The nanobody covered a patch of a bacterial acylphosphatase made up of a glycine-containing loop with a tryptophan, the charged start of the following helix, a neighboring strand and the end of the chain. The structures and effects described here were all predicted by computation, and none was measured.

The target sequence was: MAERRCWFVSGRVQGVWFRECTRREAERLGGLTGWVKNLPDGRVQVLAEGATDRLDALRLFLGEGPDLAAVERVMEASPPTTAGLEGFRVTG

The starting nanobody was: QVQLQESGGGLVQPGGSLRLSCAASGDVLSILALGWYRQSPGKQRELVATINAETGRKHVYSVKGRFTISRENAKNAWYLQMNSLKPEDTGVYYCHAELKLAPDSWGQGTQVTVSS

Predicted starting complex, target first:
């Protein structure tokens, strides 16, 4: 049963490969679709859809981030009702 | 948008050296971070080396000091110097740029083959 989640990630998370590392982790975990993008306010937004256990694992990754990142907060929010997610992509 | 063009790949004997080059064009001021990834057969792309565009801070992953990344700002270019090459370094090497508010830019890839 697929579930959809949305997170906002705060801290030093832009310019540190966060988006690509998130895409790679989603691919490594498997069974996840969605996207990751930079926001103008300096945060990173992640949308993911998949099984609960894969989403929980991705959430743990987001709390740590890549080596060069300094994650301060991960905040879950209501996911947008976007249809037709294909793969897991860096979109912005 | 930013376009990236790699060069410098090829066939080399173990212990040899190669220098990969990446030239960037377009909206180069939007680059937040730049670097190199590689993809070995049957594996995911992995980050090899990176430079933060604002601070110039460099980081090199997993190659025990054999690779060095550098940047030439005047040419909007960066380089991966690969020394003491081993067969496990064989793969397709991609230059990569993290952009401010756009998807990442990738080069087309350049093949590096290390064989005796």
């Amino acid at each position: 049963m697929a579930e959809r989640r949305c997170w906002f990630v705060s801290g030093r998370v832009q310019g540190v490969w966060f988006r690509e590392c998130t895409r790679r982790e989603a691919e490594r975990l498997g069974g996840l679709t969605g996207w990751v993008k930079n926001l103008p306010d300096g945060r990173v937004q992640v949308l993911a859809e998949g099984a609960t256990d894969r989403l929980d694992a991705l959430r743990l990754f987001l709390g740590e981030g890549p080596d060069l990142a300094a994650v301060e907060r991960v905040m879950e929010a209501s996911p947008p009702t976007t249809a037709g997610l294909e793969g897991f992509r860096v979109t912005g | 948008q930013v376009q990236l063009q790699e060069s410098g790949g090829g066939l080399v004997q173990p212990g040899g050296s190669l220098r990969l080059s990446c030239a960037a064009s377009g909206d180069v001021l939007s680059i937040l971070a730049l670097g190199w990834y590689r993809q070995s057969p049957g594996k995911q792309r992995e980050l090899v080396a990176t430079i933060n565009a604002e601070t110039g801070r460099k980081h090199v992953y997993s190659v025990k000091g054999r690779f060095t990344i550098s940047r030439e700002n005047a040419k909007n270019a960066w380089y991966l110097q690969m020394n003491s090459l081993k067969p496990e370094d064989t793969g397709v090497y991609y230059c990569h740029a993290e952009l401010k508010l756009a998807p990442d830019s990738w080069g087309q890839g350049t093949q590096v083959t290390v064989s005796s």

Residues are numbered sequentially along each chain, without an antibody numbering scheme. All mutations were in the binder. Each mutant was made from, and compared with, the best design so far, called the incumbent, and replaced it only if predicted to be better.

A33P/R57I changed Ala33 in CDR1, which lay against target Gly15 and Trp17, and Arg57 in CDR2, which had no steady contact. The pair lowered predicted affinity sharply, and no reliable complex emerged. Proline may have distorted the backbone beside the target loop, although the two mutations were not separated.

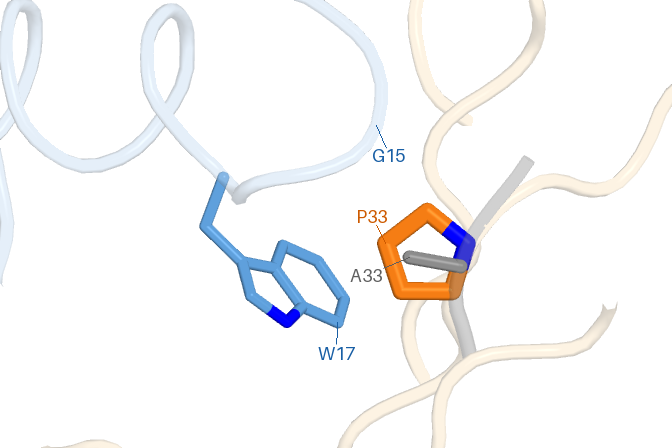
A33P near target Gly15 and Trp17, with the old side chain gray, the new one orange and target residues blue. Only one of the repeated predictions is pictured each time, with dashes for its possible hydrogen bonds; the description keeps to bonds found in a majority of the models.

L99D/A102S altered two CDR3 residues whose backbones hydrogen-bonded to target Arg19. This probably left the binder holding the target far less tightly, and its placement became uncertain. Both new residues retained the necessary backbone groups, so their more polar side chains may have changed the shape of the loop.

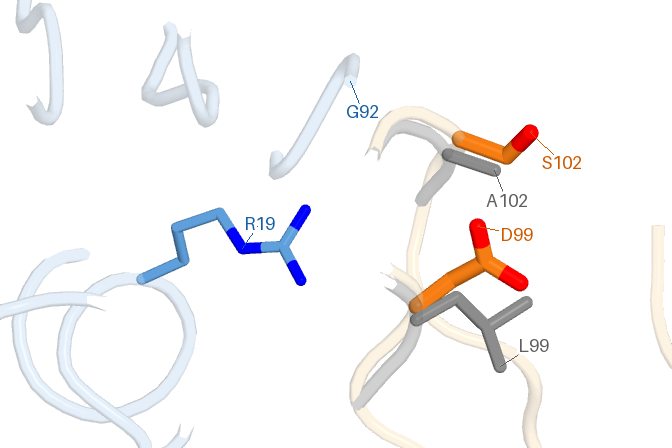
L99D/A102S with target Arg19 and Gly92.

A53V/D104L replaced Ala53 in CDR2, which had no lasting contact, and Asp104 in CDR3, which formed a salt bridge with target Arg19 but sat near the like charge of target Glu20. For this mutant, predicted binding improved, and it became the incumbent. Leu104 packed against target Glu20 and Val90, Val53 made no steady contact, and binder Arg57 came close to the similarly charged target Arg12. Exchanging repulsion for packing plausibly outweighed the lost salt bridge, though Val53 may have contributed indirectly.

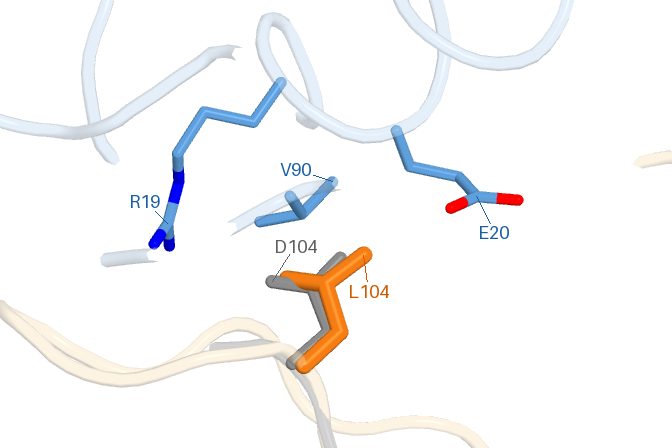
D104L with target Arg19, Glu20 and Val90.

H96Y/A102I changed two CDR3 residues: His96, which rested on target Trp17, and Ala102, with its backbone bond to target Arg19. Introduced together, they severely compromised predicted affinity and gave no dependable binding geometry. Both side chains grew, and either could have crowded the interface.

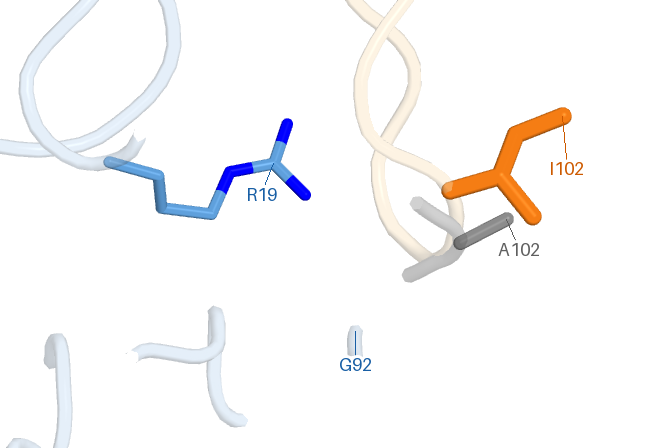
A102I with target Arg19 and Gly92.

L101P/L104A replaced two CDR3 leucines, the first touching target Asn38, Leu39 and Pro40, the second target Glu20 and Val90. Predicted affinity fell steeply, and the binder could not be placed with confidence. Both mutations removed nonpolar surface, and proline also restricts the backbone, so several explanations were possible.

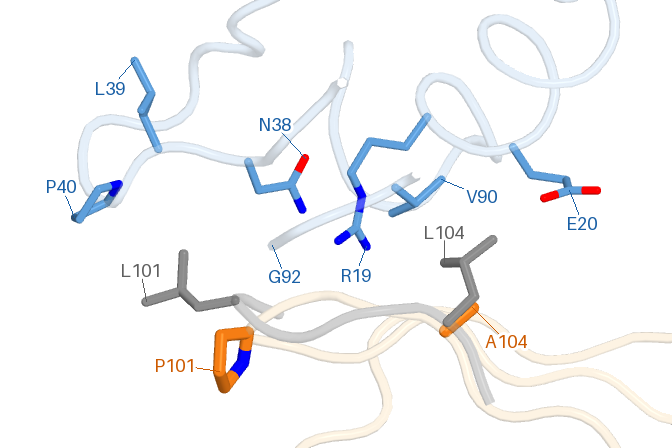
L101P/L104A overlaid on the earlier pose, with target Arg19, Glu20, Asn38 to Pro40, Val90 and Gly92.

E98D/L99Y involved the richly connected Glu98 of CDR3, which hydrogen-bonded to the backbone of target Gly15, Val16 and Trp17 and formed a salt bridge with target Arg19. Leu99 bound the same arginine through its backbone. The mutant probably bound much less tightly, and no trustworthy complex was obtained. Aspartate keeps the charge but is one methylene shorter, perhaps too short to reach all these partners; the bulkier tyrosine could also have interfered.

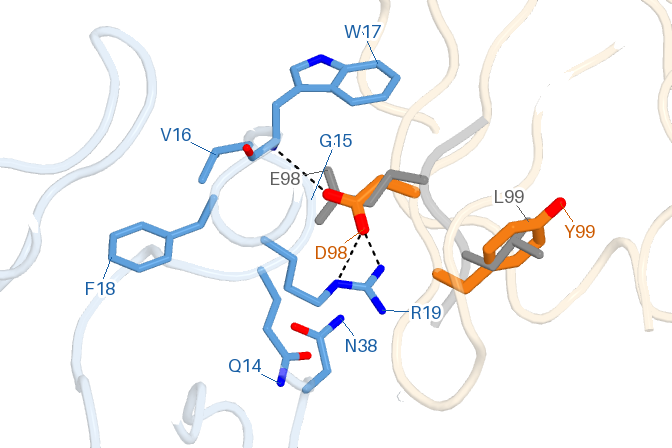
E98D/L99Y with target Gln14 to Arg19 and Asn38.

A33V/L101P changed Ala33, which in the incumbent touched target Trp17, and Leu101, which lay on target Asn38 to Pro40. For this mutant, predicted binding deteriorated greatly, leaving its orientation unresolved. It shared Pro101 with an earlier mutant that fared similarly, which cast suspicion on the proline without clearing the larger side chain at position 33.

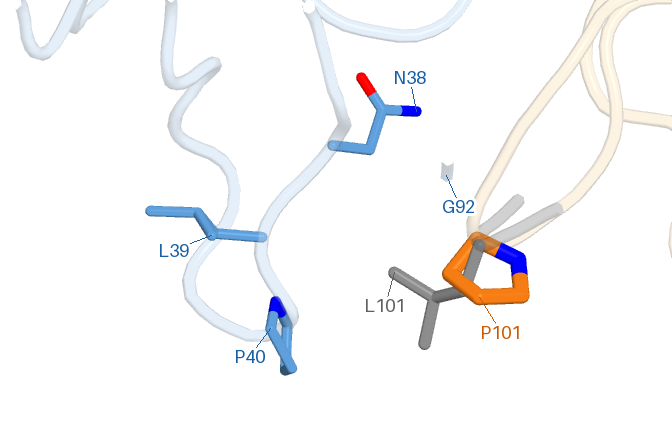
L101P overlaid on the earlier pose, with target Asn38, Leu39, Pro40 and Gly92.

E98W/A102W put tryptophans in place of Glu98 and Ala102, both partners of target Arg19. The resulting affinity was predicted to be badly compromised, with no credible bound arrangement. An indole ring cannot reproduce the acidic contacts of glutamate, and two such rings may have been hard to accommodate.

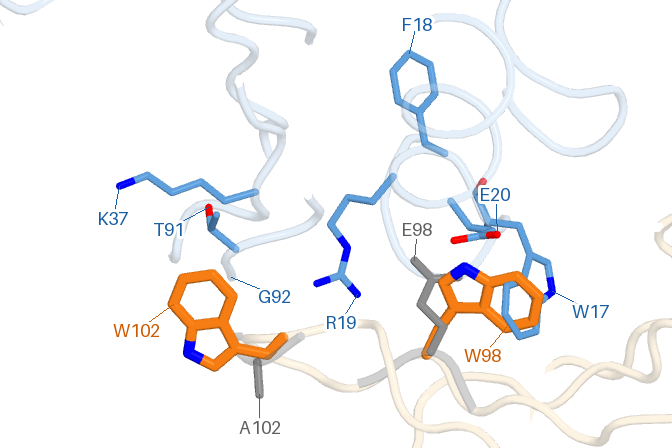
E98W/A102W overlaid on the earlier pose, with target Trp17 to Glu20, Lys37, Thr91 and Gly92.

L32G/K100F altered Leu32 in CDR1, which covered target Gly15, and Lys100 in CDR3, whose backbone hydrogen-bonded to target Asn38. Together they greatly lowered predicted affinity, and the docking became unreliable. Glycine removed the packing side chain and probably loosened CDR1, but the share due to phenylalanine was unknown.

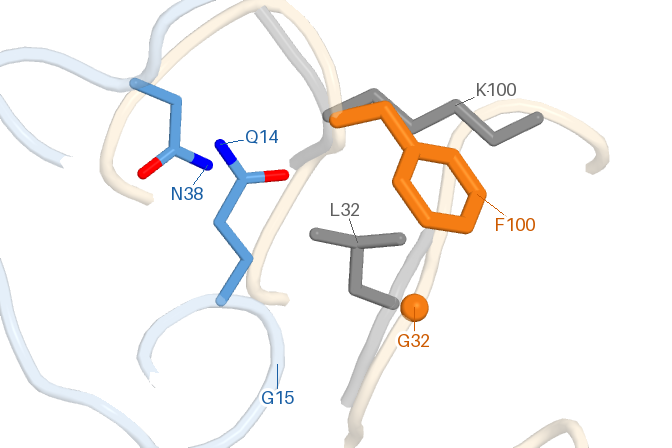
L32G/K100F overlaid on the earlier pose, with target Gln14, Gly15 and Asn38.

L32I/T50Y changed Leu32, on target Gly15, along with Thr50 in CDR2, which both touched and hydrogen-bonded to target Trp17. This probably left the binder attached far more weakly, in no well-defined position. Tyrosine carries its hydroxyl much farther out than threonine and may have collided with the tryptophan, although the altered branching at position 32 could also have mattered.

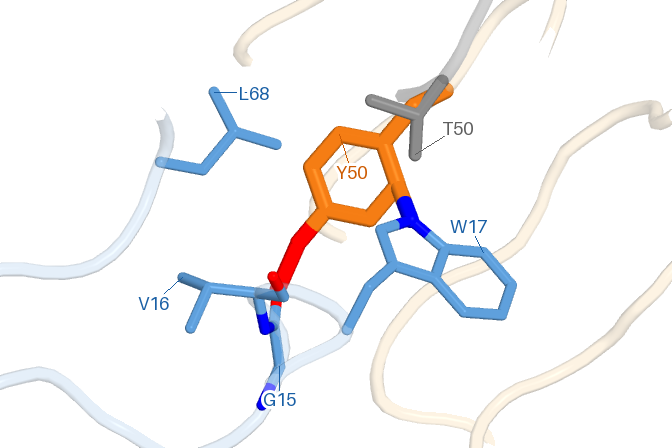
T50Y with target Gly15, Val16, Trp17 and Leu68.

L32R changed only the leucine lying on target Gly15. For this mutant, predicted binding deteriorated markedly, and no convincing complex was found. Here the loss belonged to one position. A long, charged side chain was presumably a poor substitute for a compact nonpolar one against the target loop.

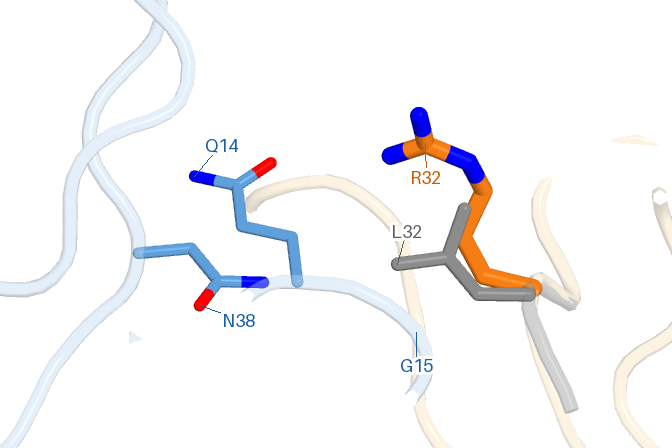
L32R with target Gln14, Gly15 and Asn38.

L104I exchanged the leucine packed against target Glu20 and Val90 for its isomer. Introduced alone, it gave a much poorer predicted affinity. Ile104 touched the same two residues, so the contacts did not explain the result. Branching next to the backbone may have suited this part of CDR3 poorly.

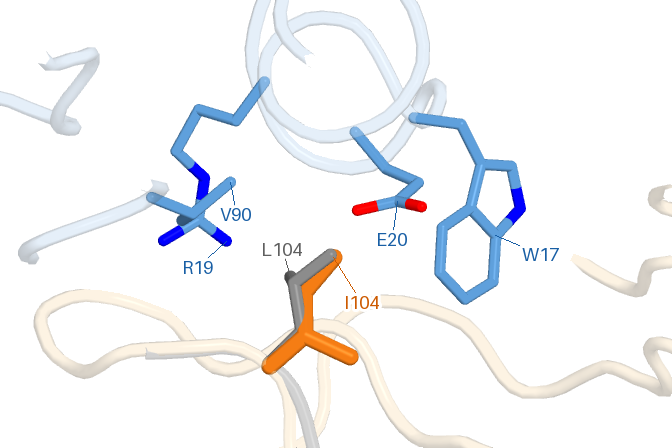
L104I with target Trp17, Arg19, Glu20 and Val90.

E98L replaced the glutamate that bound target Arg19 and the backbone of target Gly15 to Trp17. It drastically lowered predicted affinity, and the binder had no reliable placement. Leucine is similar in size but can form neither side-chain hydrogen bonds nor a salt bridge, suggesting that the carboxylate itself was needed.

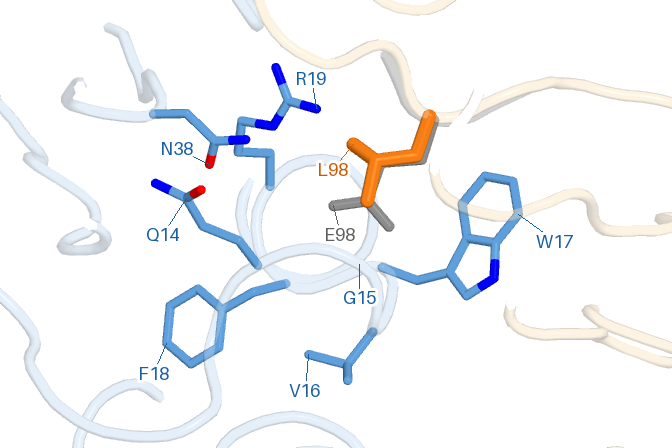
E98L overlaid on the earlier pose, with target Gln14 to Arg19 and Asn38.

H96W/L99D altered His96, against target Trp17, and Leu99, whose backbone bound target Arg19. The mutant probably held the target much less tightly, and its bound structure was uncertain. As with tyrosine, a larger ring at position 96 may have lacked room, but Asp99 had also appeared in an earlier unfavorable pair.

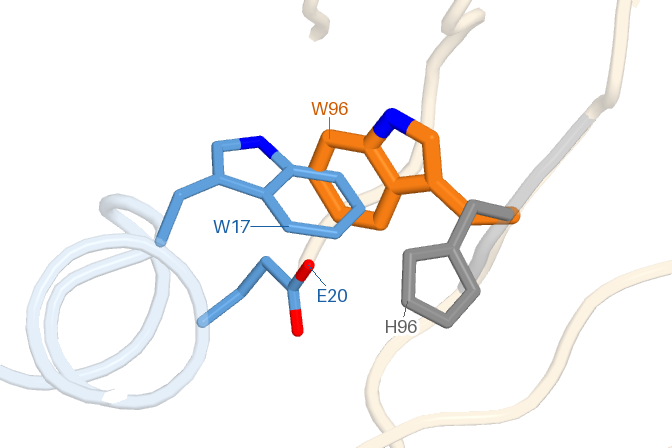
H96W overlaid on the earlier pose, with target Trp17 and Glu20.

E98K/L104R placed positive charges at Glu98, the salt-bridge partner of target Arg19, and at Leu104, which touched target Glu20 and Val90. For this mutant, predicted binding deteriorated severely, with no dependable complex. Lys98 would be expected to repel the arginine and forfeit the bonds to the target backbone. Any attraction of Arg104 to target Glu20 apparently did not compensate.

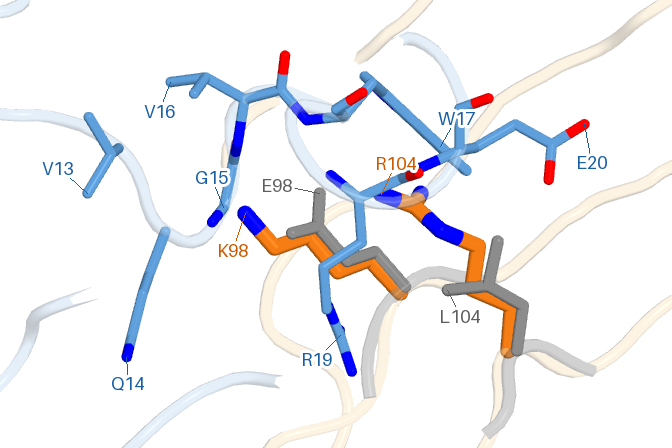
E98K/L104R overlaid on the earlier pose, with target Val13 to Trp17, Arg19 and Glu20.

T50P/N52Q changed two hydrogen-bonding residues of CDR2: Thr50, at target Trp17, and Asn52, at the backbone of target Gly15. Introduced together, they gave a greatly reduced predicted affinity and an ill-defined binding mode. Proline lacks the hydroxyl and could have disturbed the strand, while glutamine may have carried its amide too far.

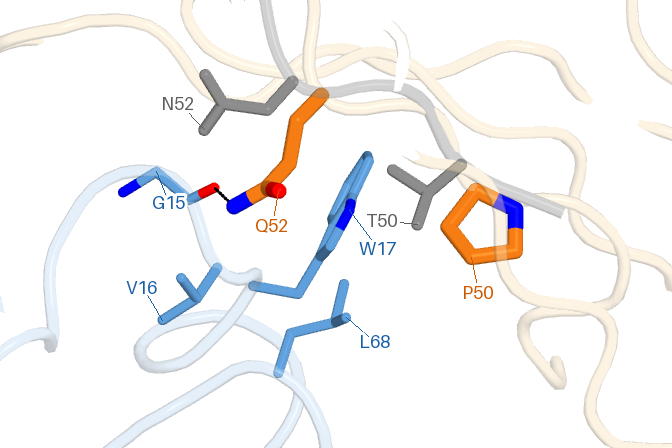
T50P/N52Q with target Gly15, Val16, Trp17 and Leu68.

E54V/H96V replaced Glu54 in CDR2, which had no steady contact, and His96, which rested on target Trp17. The pair raised predicted affinity greatly, and this mutant became the incumbent, retaining A53V/D104L. Val96 still packed on the tryptophan, which binder Leu104 now reached too, and binder Tyr61 gained a hydrogen bond to target Asp67. Val54 made no lasting contact. A smaller, nonpolar residue at 96 may have let the tryptophan settle more snugly, although neither mutation was tested alone.

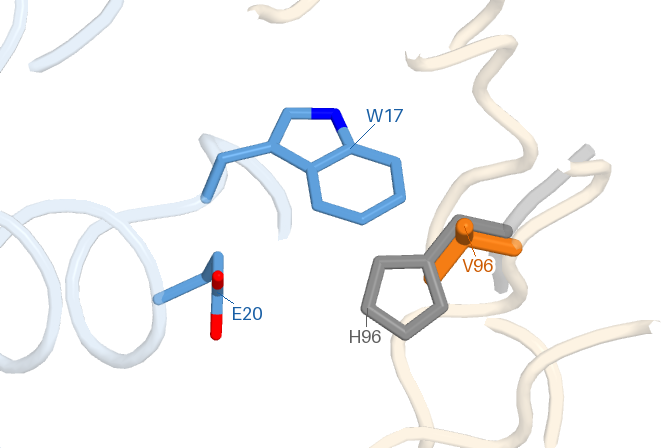
H96V with target Trp17 and Glu20.

L104Y changed the leucine that now touched target Trp17, Glu20 and Val90. This probably left the binder gripping more tightly, and the mutation was kept. Tyr104 preserved those contacts, added packing on target Arg19 and hydrogen-bonded to the backbone of target Glu20, while binder Tyr37 lost its contact with that glutamate. A broad ring with a polar tip seemed to suit this partly nonpolar, partly polar site.

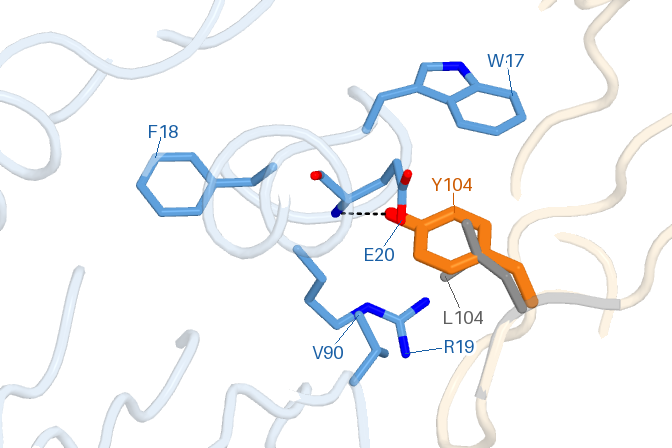
L104Y with target Trp17 to Glu20 and Val90.

The best design overall carried A53V/E54V/H96V/D104Y. It was predicted to bind far better than the starting nanobody, through a confidently modelled interface.

Its sequence was: QVQLQESGGGLVQPGGSLRLSCAASGDVLSILALGWYRQSPGKQRELVATINVVTGRKHVYSVKGRFTISRENAKNAWYLQMNSLKPEDTGVYYCVAELKLAPYSWGQGTQVTVSS

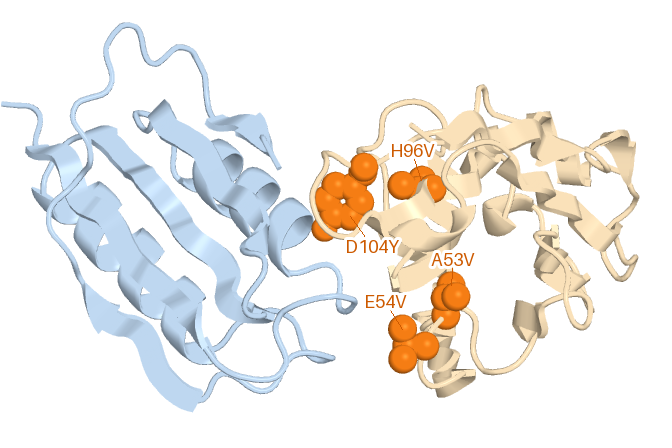
The final complex, with the target pale blue, the binder pale orange and side chains that differ from the start as orange spheres.

Taken together, the predictions favored a binder that enclosed target Trp17 and satisfied the polar groups around it. Glutamate at binder position 98 tied the target loop backbone to target Arg19, and no mutant lacking it fared well. The tryptophan was best surrounded by the small Ala33, Thr50 and Val96, supported by framework Tyr37 and Leu47. Position 104 favored tyrosine, uncharged and able both to pack and to hydrogen-bond. At the edges, the favored designs kept Leu32 and Asn52 at target Gly15, Leu101 on target Asn38 to Pro40, and the backbone bonds from binder residues 99, 100 and 102.

The clearest changes to avoid, each predicted to be harmful alone, were leucine at 98, arginine at 32 and isoleucine at 104. On the weaker evidence of paired mutations, the predictions also disfavored prolines at contact positions, aspartate at 99 and bulky side chains at 50, 96 and 102.